Designing a minibinder against SlyX from Thermococci

A long helix offers no deep pocket to fill. The site on this target, the SlyX protein from Thermococci, is a narrow stripe of hydrophobic side chains bordered by charged ones, so a binder must cover a greasy surface while accommodating the charges on either side. The binder here is a helical minibinder of 94 residues.

Target sequence: MKKKILKLQKRIEFIEARLESLDALEERINYIEQNLKEILQDVELLMIELQNLKQTQRAQNSGGPAARI

Starting binder sequence: SLIDFVERQQETNDALDAEMKSIAAELEEVAGELEELEEESGGEYAAEIAALKKRLASLMAILSRQQSALDGLMKFYDEVASSPVMRALKAASQ

This is the structural model for those sequences.
């Protein structure tokens, strides 16, 4: 009985250490998630700007020869 | 690269999910063994068993919160990986 209780106590301690390791990583994961959200917003804006540039280039190219001097 | 960053985060999240599921299985196993030991003891070692049950309940609560947070994070990265922005970036890289 006493040895069985001590074995269970050790198993619980080992599990607790594993969970403490995971808990220490959770804060880093949340920080990375916030940074990624910001990066994705910036990329989305860049894609919008690229679409605007492509439409401007198409308008310039399909408008024929520009006035030249 | 943003593509590599997202993929590495998905791999990290999958490894964490597997570890959390492994811990959940071990906690359930320990819970069952502790209940059996409590019945066998007939009140002997009651203080030690009660302390282990309290620690077990606390670890189960912690795991539940961590699993819920990880589930949300995995869903977020799945949405990122399948987003139009990410598809456009992958197409632009090759």
């Amino acid at each position: 009985m006493k040895k069985k209780i001590l074995k269970l106590q050790k198993r619980i301690e080992f599990i607790e250490a594993r969970l403490e390791s995971l808990d220490a990583l959770e804060e880093r994961i949340n920080y990375i998630e916030q940074n990624l959200k910001e990066i994705l917003q910036d990329v989305e804006l860049l894609m919008i700007e690229l679409q605007n540039l492509k439409q401007t280039q198409r308008a310039q190219n399909s408008g024929g020869p520009a006035a030249r001097i | 690269s943003l593509i590599d960053f997202v993929e590495r985060q998905q791999e990290t999240n999958d490894a964490l999910d597997a570890e959390m599921k492994s811990i959940a299985a071990e906690l359930e196993e320990v819970a069952g063994e502790l209940e059996e030991l409590e019945e066998e003891s007939g009140g002997e070692y009651a203080a030690e068993i009660a302390a282990l049950k309290k620690r077990l309940a606390s670890l189960m609560a912690i795991l539940s919160r961590q699993q819920s947070a990880l589930d949300g994070l995995m869903k977020f990265y799945d949405e990122v990986a399948s987003s139009p922005v990410m598809r456009a970036l992958k197409a632009a890289s090759q």

All structures and binding changes described here are a computational model's predictions, not observations. Each step edits the binder and compares it with the baseline, the best design so far. Edits are carried forward only when predicted binding improves.

1. Y to D at position 45: keep or toss, binding-wise? Result: Either. Predicted binding is about the same, so the baseline stands. In a binder loop, Y45 rests against target M1, K2 and I5. D45 gives up M1 but forms a salt bridge with K2, and the new charge pair may offset the lost ring.

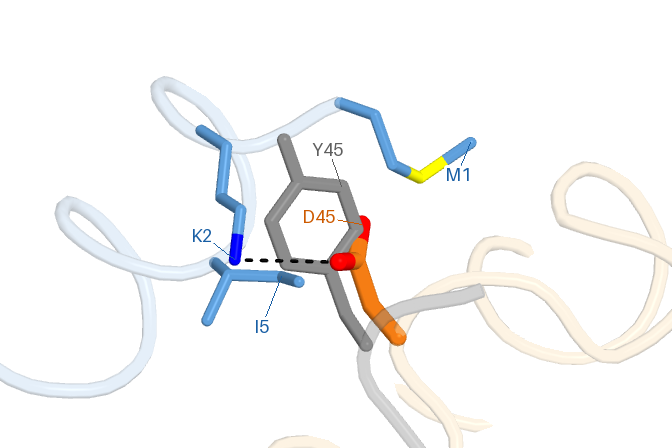
Y to D at position 45 beside target M1, K2 and I5, with the old side chain gray, the new one orange and target residues blue. Throughout, dashed lines are the polar contacts of just the one model drawn; the description keeps to bonds found in a majority of the models.

2. Is binding better after A to M at position 88, or not? Result: Not better; essentially unchanged in the model. Both side chains reach from the binder's third helix to target M47, and the longer one finds no additional partner.

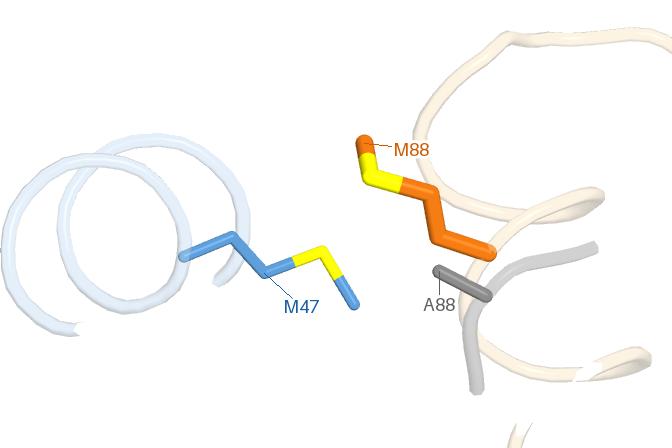
A to M at position 88, next to target M47.

3. Statement: Q to N at position 9 would impair recognition of the target. True? Result: Not true; predicted recognition stays steady. Q9, in the binder's first helix, lies against target I32, which the shorter N9 only grazes. Binder V85 also loses target E44, so neither contact seems to contribute much.

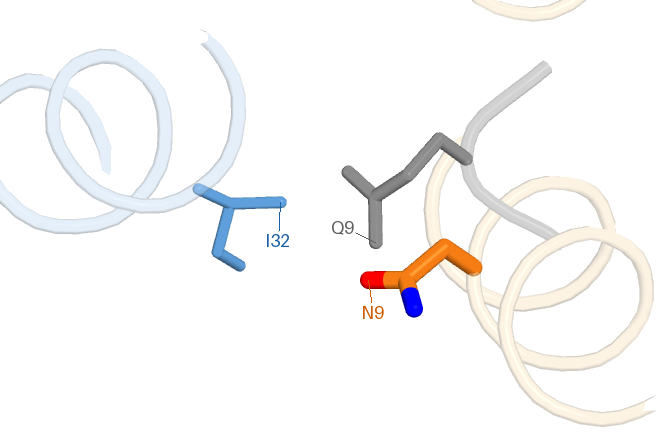
Q to N at position 9, next to target I32.

4. M to N at position 20, with E to Y at position 48: keep or toss? Result: Toss; predicted binding worsens. In the baseline, M20 of the first helix covers target L22, and E48 of the second skims target I5. The variant cannot be placed reliably on the target, so its contacts are unknown. Losing hydrophobic cover for L22 is a plausible cost, but either edit could be responsible.

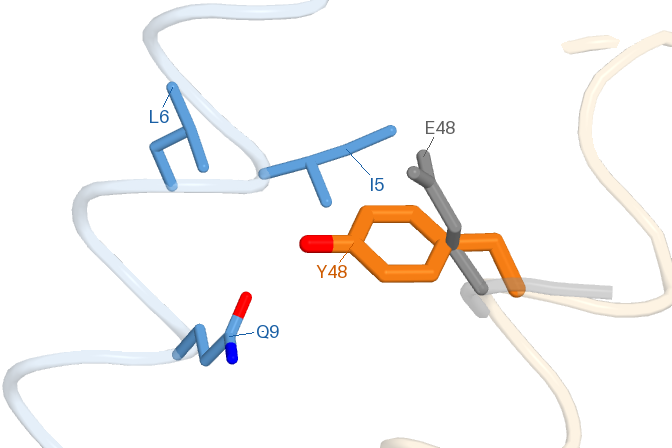
E to Y at position 48 near target I5, L6 and Q9, with the variant laid onto the earlier design's pose.

5. Is binding better after S to E at position 22 and Y to W at position 45, or not? Result: Not better; computed binding holds level. In the first helix, the hydrogen bond from S22 to target R18 becomes a salt bridge. W45 meets target M1, K2 and I5 just as Y45 does. Each new residue appears to do its predecessor's job.

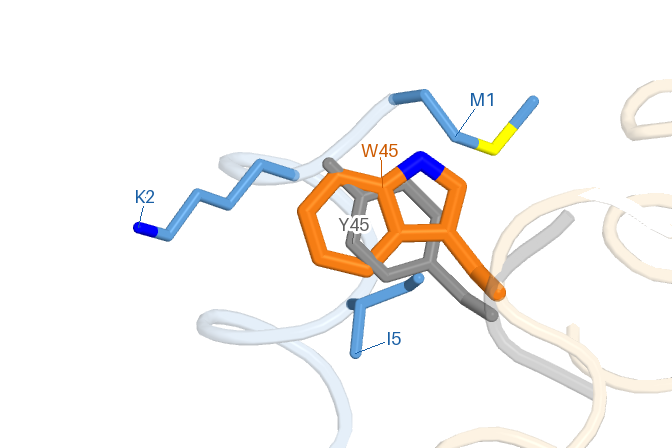
Y to W at position 45, with target M1, K2 and I5.

6. Statement: E to W at position 29, with R to K at position 55, would impair recognition. True? Result: Not true; modelled recognition stays steady. In the first helix, W29 trades a salt bridge with target R11 for contact with target L8, and binder V30 and E33 also let go of R11. In the second, K55 preserves the contact with target I12 and the salt bridge to target E16. New hydrophobic contact may balance the lost charge pairs.

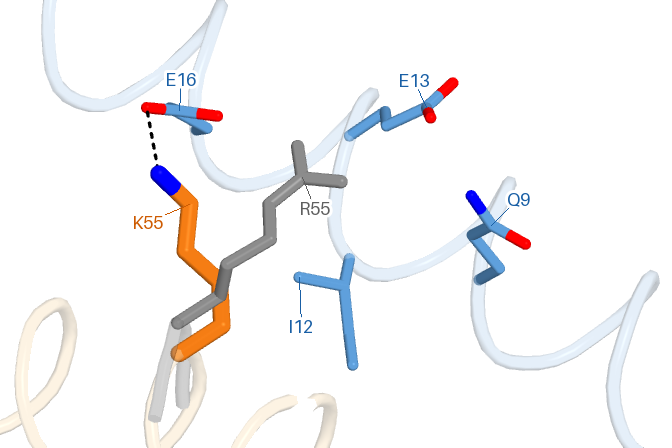
R to K at position 55, among target Q9, I12, E13 and E16.

7. L to F at position 73: keep or toss, binding-wise? Result: Keep; predicted binding improves, and F73 joins the baseline. L73, in the second helix, touches target I29 and E33. The ring retains both and also reaches target I32, probably covering the hydrophobic stripe more fully. Elsewhere, binder Q66 gains a hydrogen bond to the backbone of target L22.

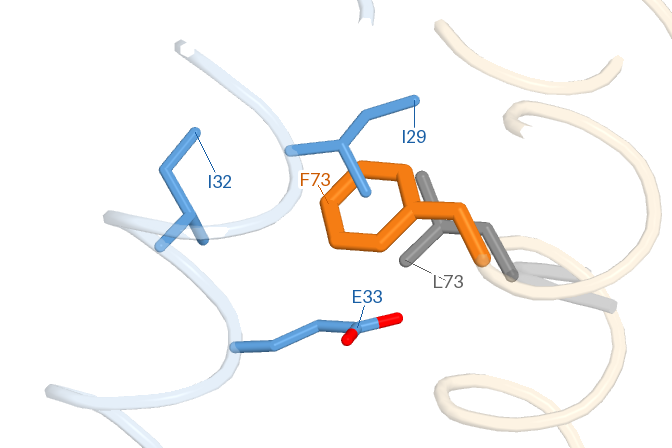
L to F at position 73, with target I29, I32 and E33.

8. Is binding better after L to Q at position 27, or not? Result: Better, yes, in the prediction, and Q27 is carried forward. Old and new side chains both lean from the first helix onto target I15, while neighboring binder E26 switches its salt bridge from target R18 to R11. These contacts do not clearly explain the gain.

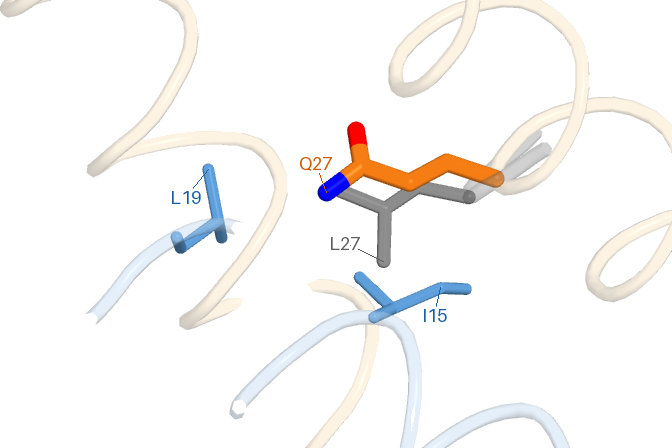
L to Q at position 27, near target I15 and L19.

9. Statement: E to R at position 19 would impair recognition of the target. True? Result: True, predicted recognition is severely impaired, so E19 stays. This first-helix acid forms a salt bridge with target R18, whereas R19 lies against target L22. Binder R65 also loses its salt bridge to target E26, and binder Y45 its contact with target K2, although binder M20 gains target L25. The likely cause is the charge reversal, which turns attraction to R18 into repulsion.

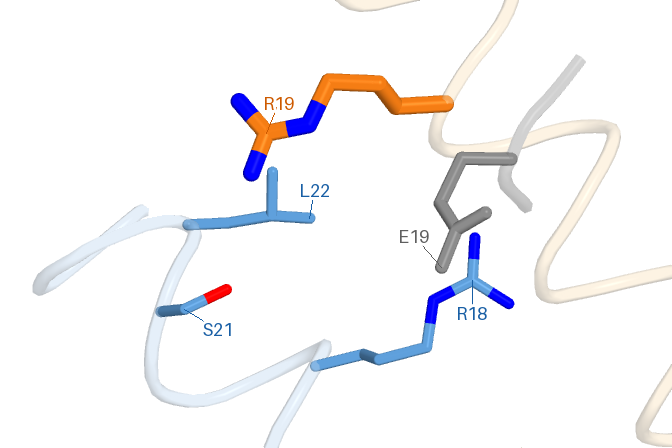
E to R at position 19, with target R18, S21 and L22.

10. L to S at position 37, with L to K at position 56: keep or toss? Result: Toss; computed binding worsens. L37, in the first helix, sits against target M1, K4 and I5, but the small, polar S37 holds no lasting contact. In the second helix, L56 brushes target I12 and I15, and K56 only I12. The binder shifts, gaining contacts through its L2 and F5 while losing others to target R18 and L22. Removing a hydrophobic anchor could explain this, though the two edits cannot be separated.

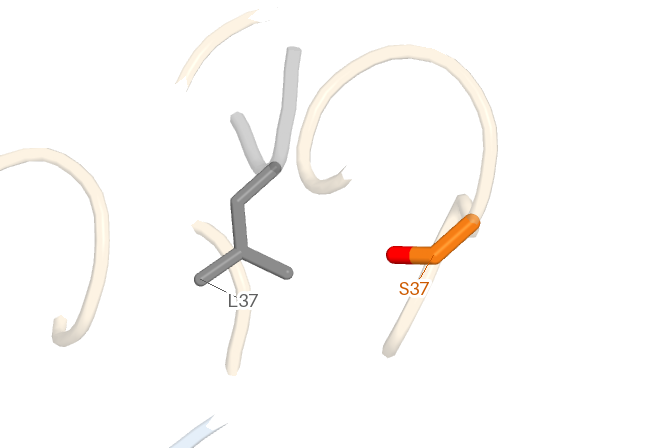
L to S at position 37, with the old binder laid onto the new pose and no target residue close enough to draw.

11. Is binding better after L to W at position 63, or not? Result: Not better; predicted binding is much the same. Either side chain in this second-helix position meets target L19, so the large ring adds no partner. Binder Q66 loses its hydrogen bond to the backbone of target L22, with no evident net cost.

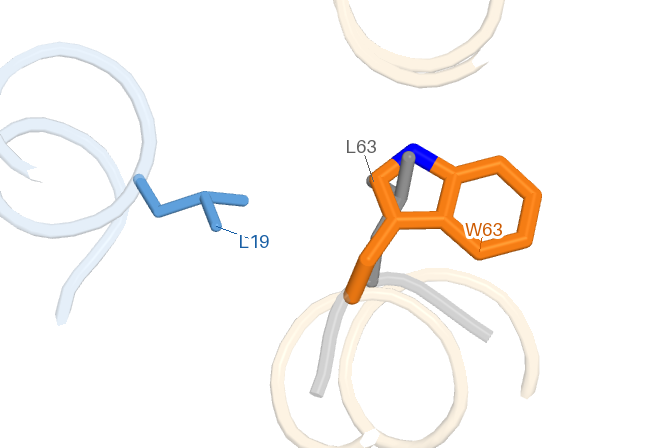
L to W at position 63, next to target L19.

12. Statement: L to Q at position 63, with Q to Y at position 66, would impair recognition. True? Result: Not true; predicted recognition improves greatly, and both edits enter the baseline. Q63 still touches target L19. A turn along the second helix, Y66 replaces a hydrogen bond to the target backbone with broad contact across target L19, L22, L25 and E26, while binder Y45 loses target K2. A ring spread over the leucines is an appealing explanation, but neither edit is tested alone.

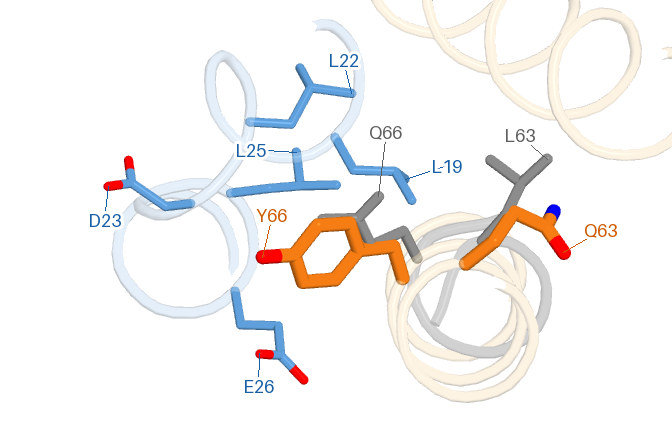
Q to Y at position 66 and L to Q at position 63, with target L19, L22, D23, L25 and E26.

13. Y to R at position 66: keep or toss, binding-wise? Result: Toss; modelled binding worsens sharply. R66 forms a hydrogen bond to the backbone of target L19 and a salt bridge with target D23. However, the ring's broad coverage disappears, and binder R65 no longer lies against target E26. Polar links, which compete with water, seem a poor substitute for burying this patch.

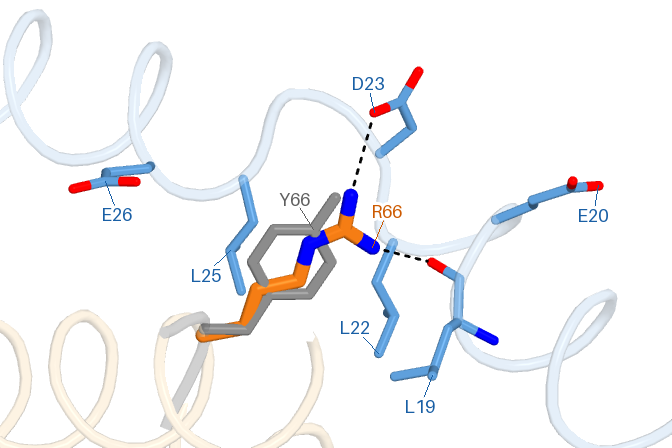
Y to R at position 66, among target L19, E20, L22, D23, L25 and E26.

14. Is binding better after Q to L at position 63 and L to W at position 70, or not? Result: Not. It is predicted to be far worse, and both edits are dropped. Position 63 keeps its contact with target L19. Further along the second helix, L70 only skims target I29, whereas W70 presses on L25 and I29. Binder Y66 gains a hydrogen bond to target D23 but loses L25, and binder M20 and Y77 lose target L22 and I32, respectively. W70 may crowd Y66 out of place, although losing Q63 could also matter.

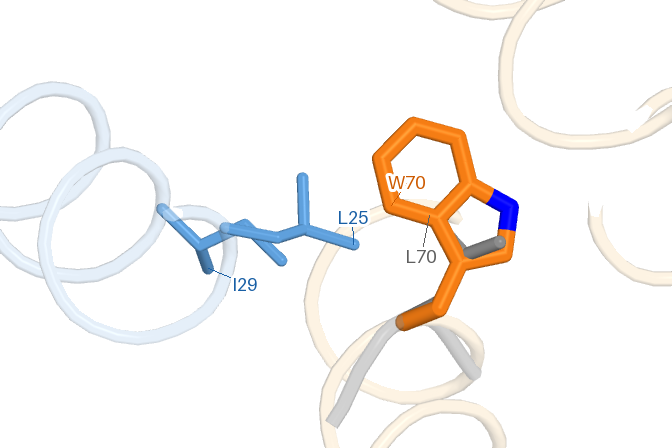
L to W at position 70, with target L25 and I29.

15. Statement: M to L at position 20 would impair recognition of the target. True? Result: Not true; recognition is expected to stay steady, and M20 remains. L20 covers target L22 as M20 does, and binder Y45 regains target K2. A hydrophobic side chain of similar size apparently serves equally well here.

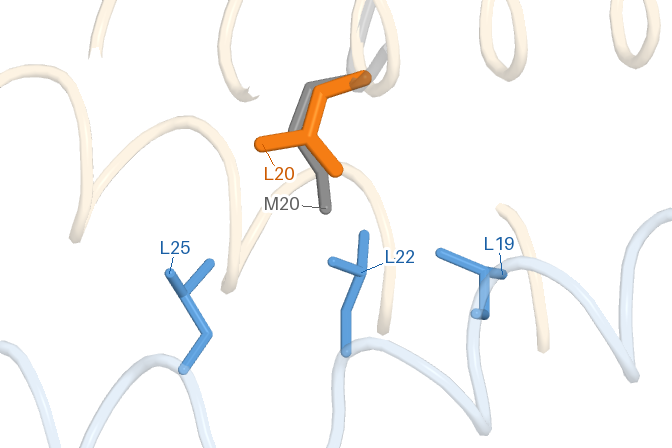
M to L at position 20, near target L19, L22 and L25.

16. Y to I at position 77: keep or toss? Result: Keep; predicted binding improves, and I77 joins the baseline. Y77, in the second helix, contacts target I32 and L36, while I77 only grazes L36. Binder F5 now settles onto both of those residues, and binder V85 gains target L40. The smaller side chain may help by leaving room for other parts of the binder to fit.

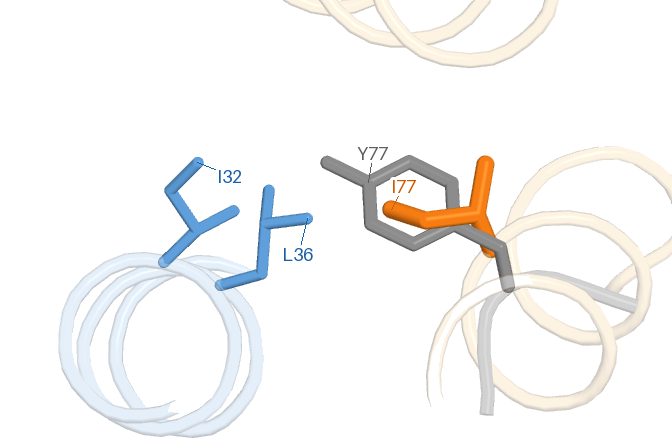
Y to I at position 77, with target I32 and L36.

17. Is binding better after Q to M at position 27, or not? Result: Not better; about the same in the model, so Q27 stays. Both touch target I15, though binder L59 loses I15 and binder L89 loses target M47. Since hydrophobic M matches Q, polarity is unlikely to explain the advantage over L in step 8. A longer, more flexible side chain may be what suits this spot.

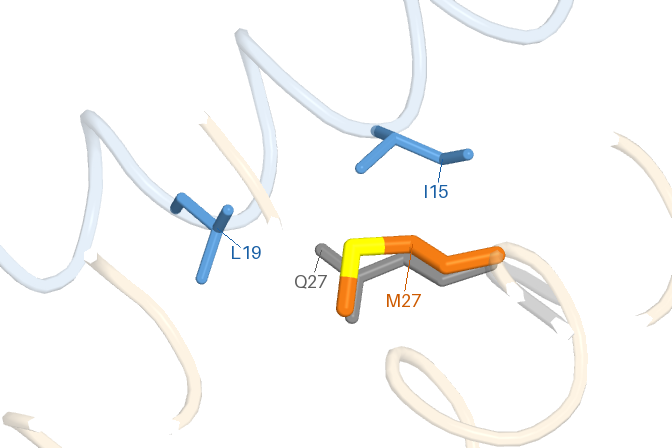
Q to M at position 27, near target I15 and L19.

18. Statement: F to V at position 73 would impair recognition. True? Result: True, computed recognition is greatly impaired, and F73 stays. The ring spans target I29, I32 and E33, but V73 reaches only I29. Binder F5, V85 and L89 also lose target I32, L40 and M47, respectively. Together with step 7, this suggests that reach across the stripe matters here and helps seat the surrounding interface.

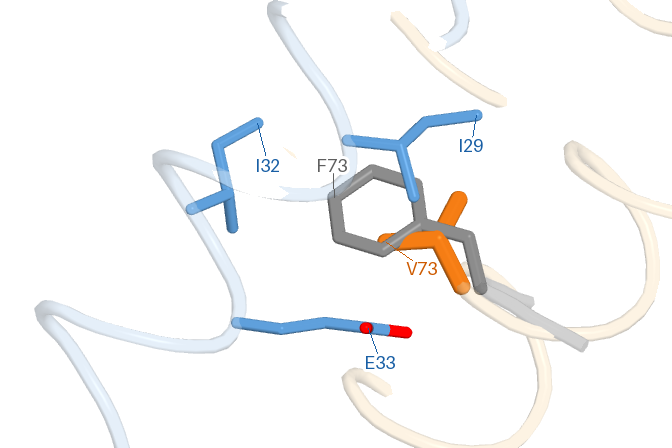
F to V at position 73, with target I29, I32 and E33.

19. L to M at position 89: keep or toss, binding-wise? Result: Either. Predicted binding is essentially unaffected, so the baseline retains L89. Both side chains extend from the third helix to target V43 and M47, as might be expected of similar hydrophobic residues. Binder V85 loses target L40 without an apparent penalty.

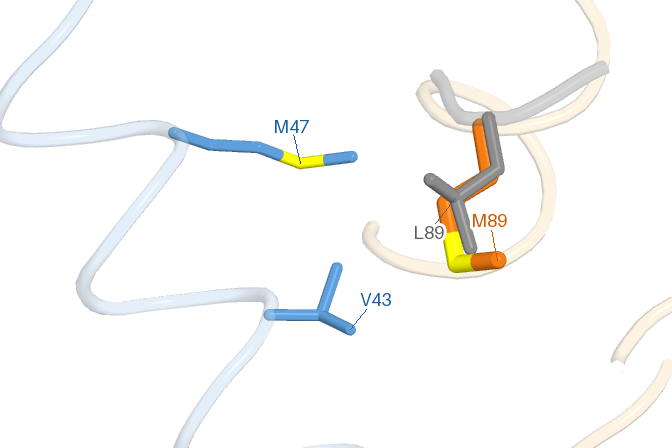
L to M at position 89, with target V43 and M47.

The best design overall is the one from step 16, which is predicted to bind far better than the start. It carries L to Q at position 27, L to Q at position 63, Q to Y at position 66, L to F at position 73 and Y to I at position 77.

Final binder sequence: SLIDFVERQQETNDALDAEMKSIAAEQEEVAGELEELEEESGGEYAAEIAALKKRLASLMAIQSRYQSALDGFMKFIDEVASSPVMRALKAASQ

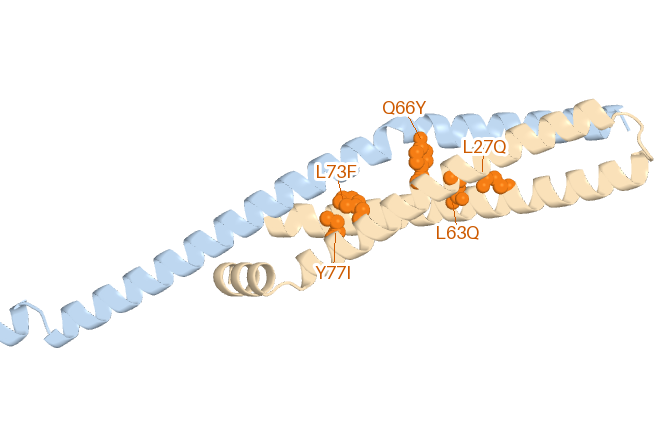
The whole final complex, with the target pale blue, the binder pale orange and the side chains that differ from the start as orange spheres.

The predictions favor a binder that lays aromatic rings on the middle of the target's hydrophobic stripe. Binder Y66, accompanied by Q63, covers target L19, L22 and L25, and binder F73 covers target I29 and I32. Bulk is not favored everywhere: I does better than Y at position 77, and larger side chains bring no gain at positions 63 and 88. Position 27 prefers Q or M to L, while positions 20 and 89 accept either M or L, and loop position 45 is tolerant.

Along the edges of the stripe, the favored design pairs opposite charges, with an acid at binder position 19 facing target R18 and a base at position 55 facing target E16. The predictions argue most clearly against R at position 19, R in place of the ring at position 66, and a side chain as small as V at position 73. They also disfavor three binder combinations whose members are not tested separately: W70 with L63 most strongly, then S37 with K56, and N20 with Y48.